Designing a nanobody against an Hpt domain

The target is an Hpt domain-containing protein from Roseibacillus ishigakijimensis: MTMDDLIDEDYLQSLGGREDEEIGLVLEDFLSGLPDSAHSLRQRLEAGERERVREEAHALKGSARMCGFAAIGNKAAELEEMAAGGQALPEGEQWSEDVVKLGEATQRALR

The starting nanobody, numbered sequentially along its chain: EVQLVESGGGVVQPGGSLRLSCVASRIFDNGDATAWYRQTPGNQRDWLATIMSRDRKLYADSVKGRFTVSRDNAKNTVYLQMNSLRPEDTALYYCRDMADDYWGQGTLVTVSS

All structures and effects here are model predictions, and none has been checked by experiment.

Round 1 tries R54I in the binder's CDR2, where the arginine has no lasting contact with the target. The mutation is predicted to destabilize the complex. No reliable binding pose emerges, and the contacts don't explain why, so the starting design remains the current lead.

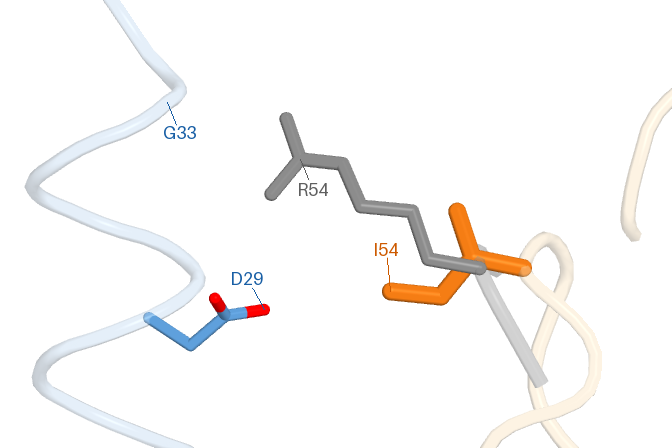
R54I near target D29 and G33, with the old side chain gray, the new one orange and target residues blue. Dashes in these pictures mark polar contacts in a single prediction; the text follows the consensus of the predictions, so the two can differ.

Round 2 makes L58K, replacing a CDR2 leucine that rests against target E22 and V26. The prediction is a strongly destabilized complex, and the mutation is dropped. The variant cannot be placed with confidence. Lysine might seem a good partner for E22, but a charge probably suits the greasy V26 side of this spot poorly.

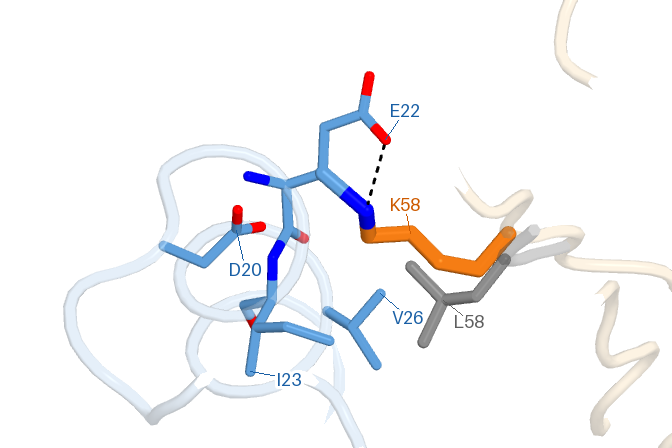
L58K with target D20, E22, I23 and V26.

Round 3 tests G31L at a CDR1 glycine that makes no consistent target contact. This is predicted to stabilize the complex and becomes the current lead. The leucine makes no consistent contact either, so the interface offers no explanation. Replacing glycine may simply make the loop less floppy.

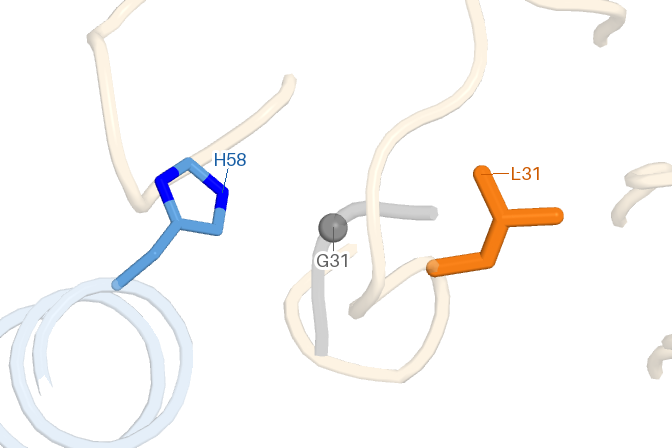
G31L near target H58.

Round 4 is R56K in CDR2, where the arginine lies against target V26. Predicted stability is essentially unchanged, so arginine stays. The lysine leans on target D29 instead, apparently an even trade between two long, positive side chains.

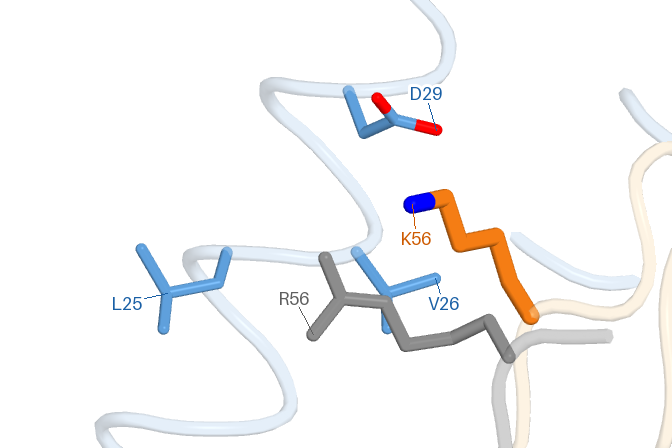
R56K with target L25, V26 and D29.

Round 5 introduces A33P in CDR1, where the alanine sits against target G62 and M66. Proline is predicted to stabilize the complex and is carried forward. It keeps both contacts, while the neighboring binder residue D32 now touches and hydrogen-bonds to target H58. The compact ring likely fits the room left by G62, which has no side chain, and may hold the loop in a useful shape.

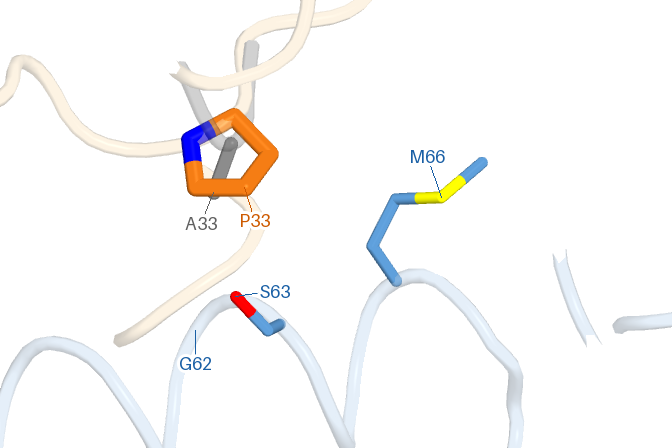
A33P with target G62, S63 and M66.

Round 6 tries D100N in CDR3. The aspartate forms a salt bridge with target K61, though it also lies near the like-charged target E80. A large destabilization is predicted, and the mutation is discarded. There is no dependable pose to inspect, but asparagine is nearly the same size, which points to the missing charge. Pairing with K61 seems to outweigh any repulsion from E80.

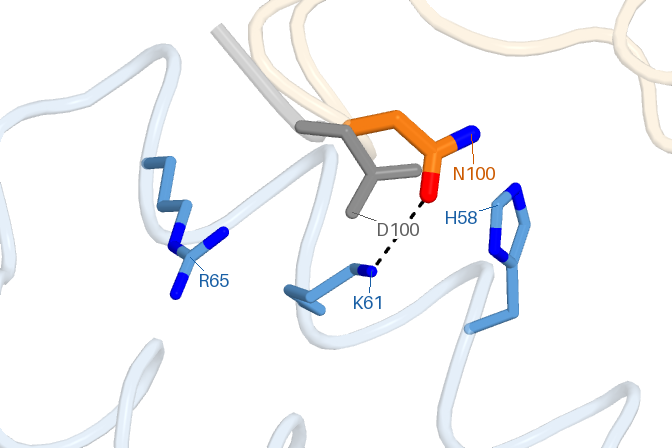
D100N with target H58, K61 and R65.

Round 7 combines F28A, R56L, R96M and D100L. Binder F28 in CDR1 has no regular target contact, and R96 in CDR3 only grazes target Y11. In the current lead, R56 touches target V26 and forms a salt bridge with target D29, while D100 pairs with K61. Together the mutations are predicted to destabilize the complex severely, and none is kept. The pose is uncertain. Losing the D100 charge is a plausible cause given round 6, but the four effects cannot be separated.

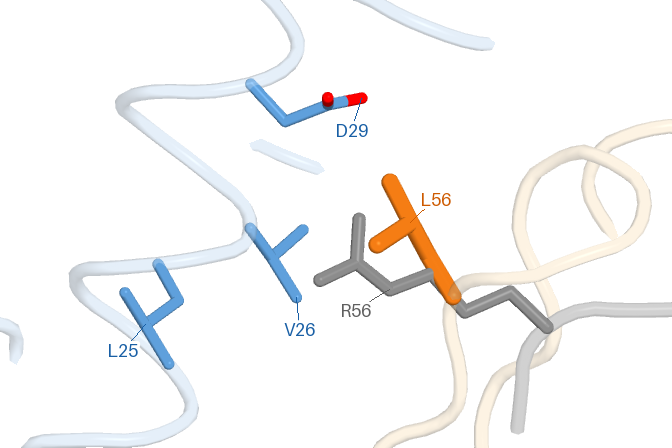
R56L with target L25, V26 and D29.

Round 8 makes R56D, L58W, R96G and D100M. The old residues contact, respectively, target V26 and D29, E22 and V26, Y11 (faintly) and K61. This set is also predicted to be heavily destabilizing and is left behind. No credible pose is found. It removes both of these residues' salt bridges, may put an acid next to D29 and adds a bulky ring, any of which could contribute.

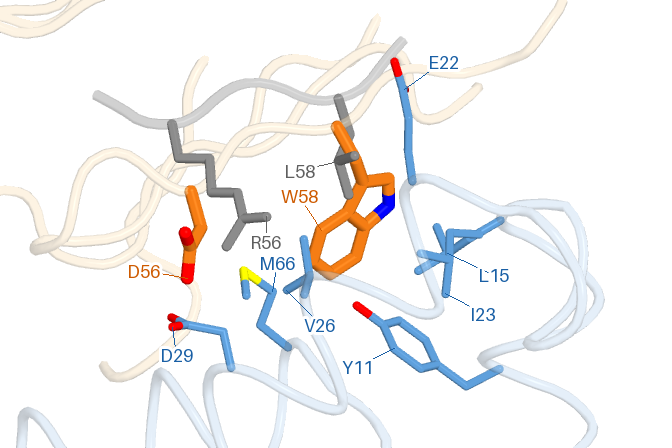
L58W and R56D with target residues including E22, V26, D29 and M66.

Round 9 tests R96D alone, reversing the charge of the residue that brushes target Y11. The complex is predicted to be much less stable, so R96 stays. The binder shifts, and the aspartate just reaches target M66. Binder P33 picks up target S63, and R56 settles against target L25 and D29, but binder D32 loses H58 and framework K64 loses its salt bridge to target E22. The arginine may help set the binding orientation despite touching so little.

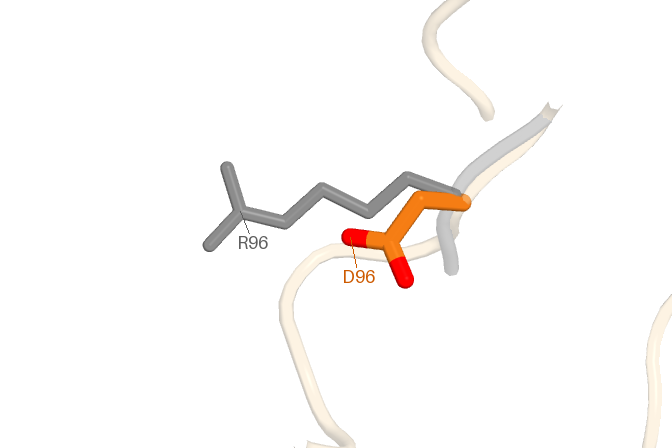
R96D, with the old binder superimposed on the new pose and no target residue near enough to draw.

Round 10 brings R26H, D32S, L58I and A99L. Binder R26 in CDR1 has no persistent target contact, D32 hydrogen-bonds to target H58, L58 lies on target E22 and V26, and A99 in CDR3 makes a backbone hydrogen bond to target R65. The combination is predicted to destabilize the complex sharply and is not adopted. It yields no trustworthy pose, and with three contacting residues changed at once, no single mutation can be blamed.

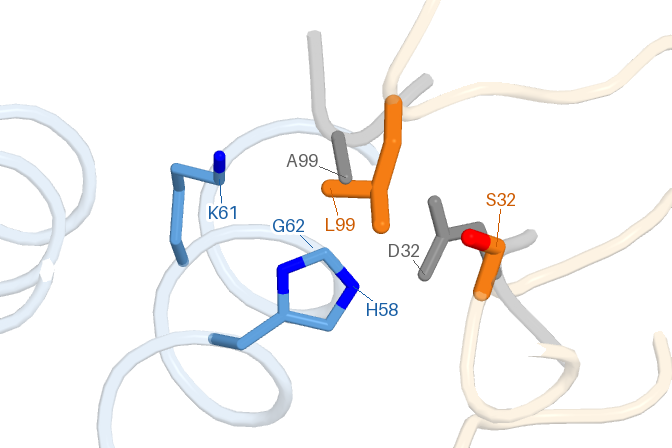
A99L and D32S with target H58, K61 and G62.

Round 11 tries L58D, again at the binder leucine beside target E22 and V26. The predicted result is a major destabilization, and leucine is retained. The pose is again unreliable. Aspartate could repel E22, but since lysine also fares badly, the likelier shared cause is the loss of nonpolar packing against V26.

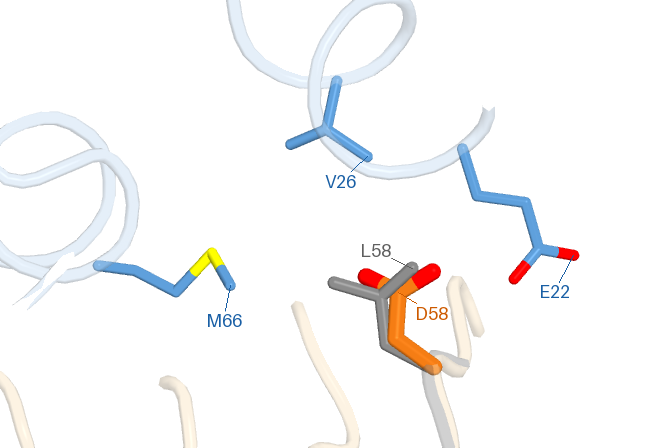
L58D superimposed on the earlier design's pose, with target E22, V26 and M66.

Round 12 is P33N, changing the proline that contacts target G62 and M66. It is predicted to leave stability about where it was, and the current lead stands. Asparagine keeps both contacts and adds a hydrogen bond to the G62 backbone, while binder D32 lets go of target H58. The gain and loss may roughly cancel.

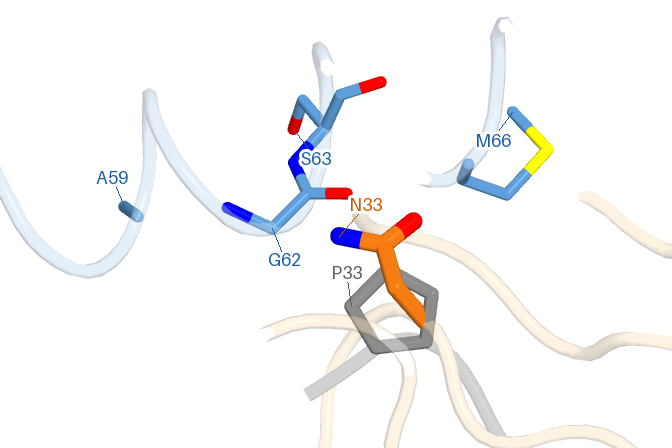
P33N with target A59, G62, S63 and M66.

Round 13 makes P33I at the same site over target G62 and M66. Isoleucine is predicted to destabilize the complex greatly and is not kept. It touches G62, S63 and M66, and the link from binder D32 to target H58 disappears. Asparagine loses that link too, but supplies a new hydrogen bond. Isoleucine's side chain cannot, and its branched bulk may crowd the helix.

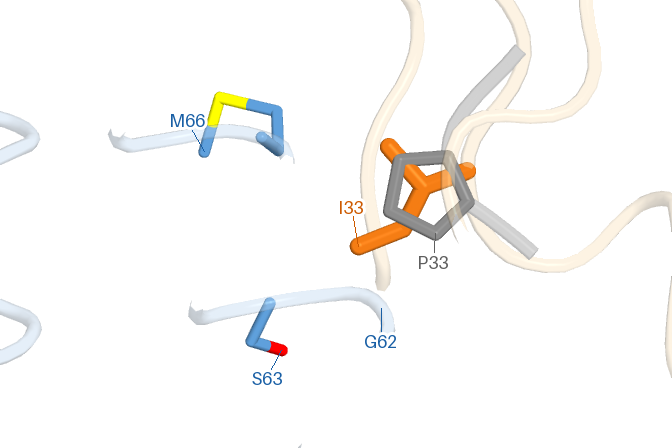
P33I with target G62, S63 and M66.

Round 14 tests F28G, removing a CDR1 ring that has no stable contact with the target. The predicted effect is negligible, and phenylalanine stays. Glycine makes no lasting contact either, suggesting that this side chain matters little to the interface.

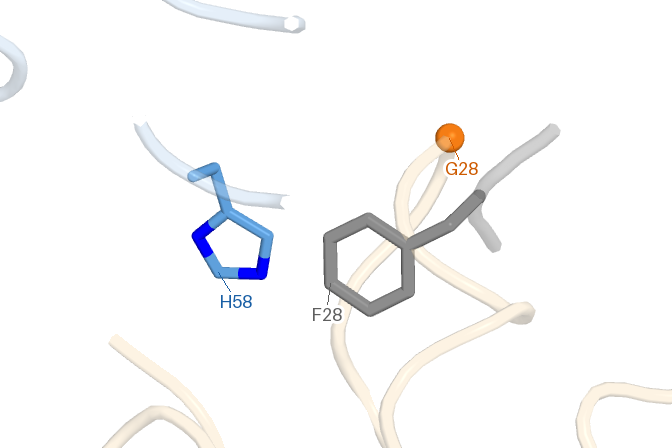
F28G near target H58.

Round 15 combines T34I in CDR1 with M52A, S53P and R56L in CDR2. Binder T34 and S53 have no regular target contacts, M52 lies against target V26 and M66, and R56 touches V26 and pairs with target D29. The set is predicted to stabilize the complex, and all four mutations enter the current lead. I34 and P53 remain off the interface. A52 keeps only M66, while L56 gives up the salt bridge and covers both V26 and M66. Leucine may fill space vacated by methionine on this hydrophobic patch, and proline may stiffen the loop, but no mutation can be credited individually.

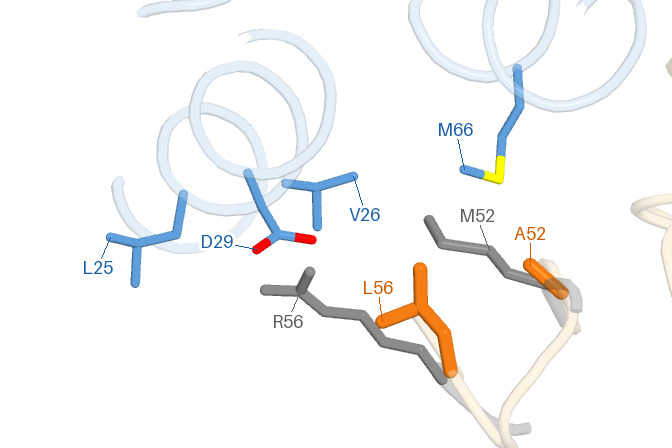
R56L and M52A with target L25, V26, D29 and M66.

Round 16 tries L31V at the CDR1 leucine, which still has no consistent target contact. Predicted stability hardly moves, so leucine is kept. Valine only skims target H58. That either residue serves fits the idea that the benefit in round 3 comes from replacing glycine.

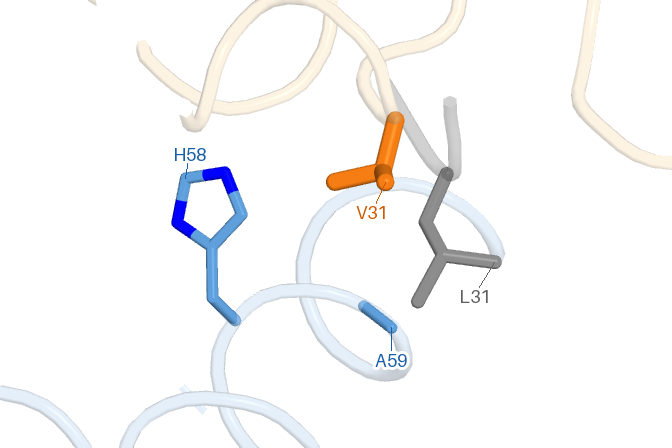
L31V with target H58 and A59.

The best design overall is the one from round 15, carrying G31L, A33P, T34I, M52A, S53P and R56L. It has a confidently modelled interface and is predicted to form a far more stable complex than the starting nanobody.

Its sequence is: EVQLVESGGGVVQPGGSLRLSCVASRIFDNLDPIAWYRQTPGNQRDWLATIAPRDLKLYADSVKGRFTVSRDNAKNTVYLQMNSLRPEDTALYYCRDMADDYWGQGTLVTVSS

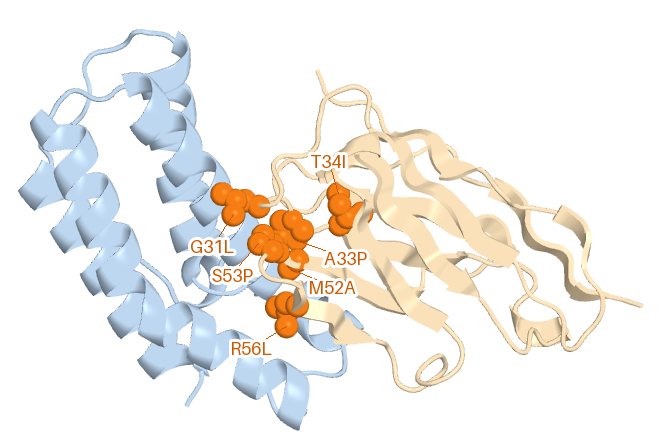
The whole final complex, with the target pale blue, the binder pale orange and side chains that differ from the start as orange spheres.

The predictions favor a binder that covers the target's hydrophobic helical surface with mostly nonpolar side chains. Binder P33, T50, A52 and L56 gather around target M66, L56 and L58 cover V26, and W47 and M98 meet L15 and Y11. Leucine is the favored residue at binder position 58. Position 33, facing target G62, suits proline or an asparagine that can hydrogen-bond to the backbone.

Around that patch, the favored polar contacts are binder D100 with target K61, K64 with E22, D32 with H58, and the A99 backbone with R65. Of these, only the acid at 100 has direct support from a single mutation. The salt bridge to target D29 appears dispensable, at least alongside the other round 15 mutations.

The predictions argue against neutralizing binder D100, putting either charge at 58, placing isoleucine at 33 or making 96 acidic. Residues with no lasting contact also count, since the models prefer arginine to isoleucine at 54 and leucine or valine over glycine at 31.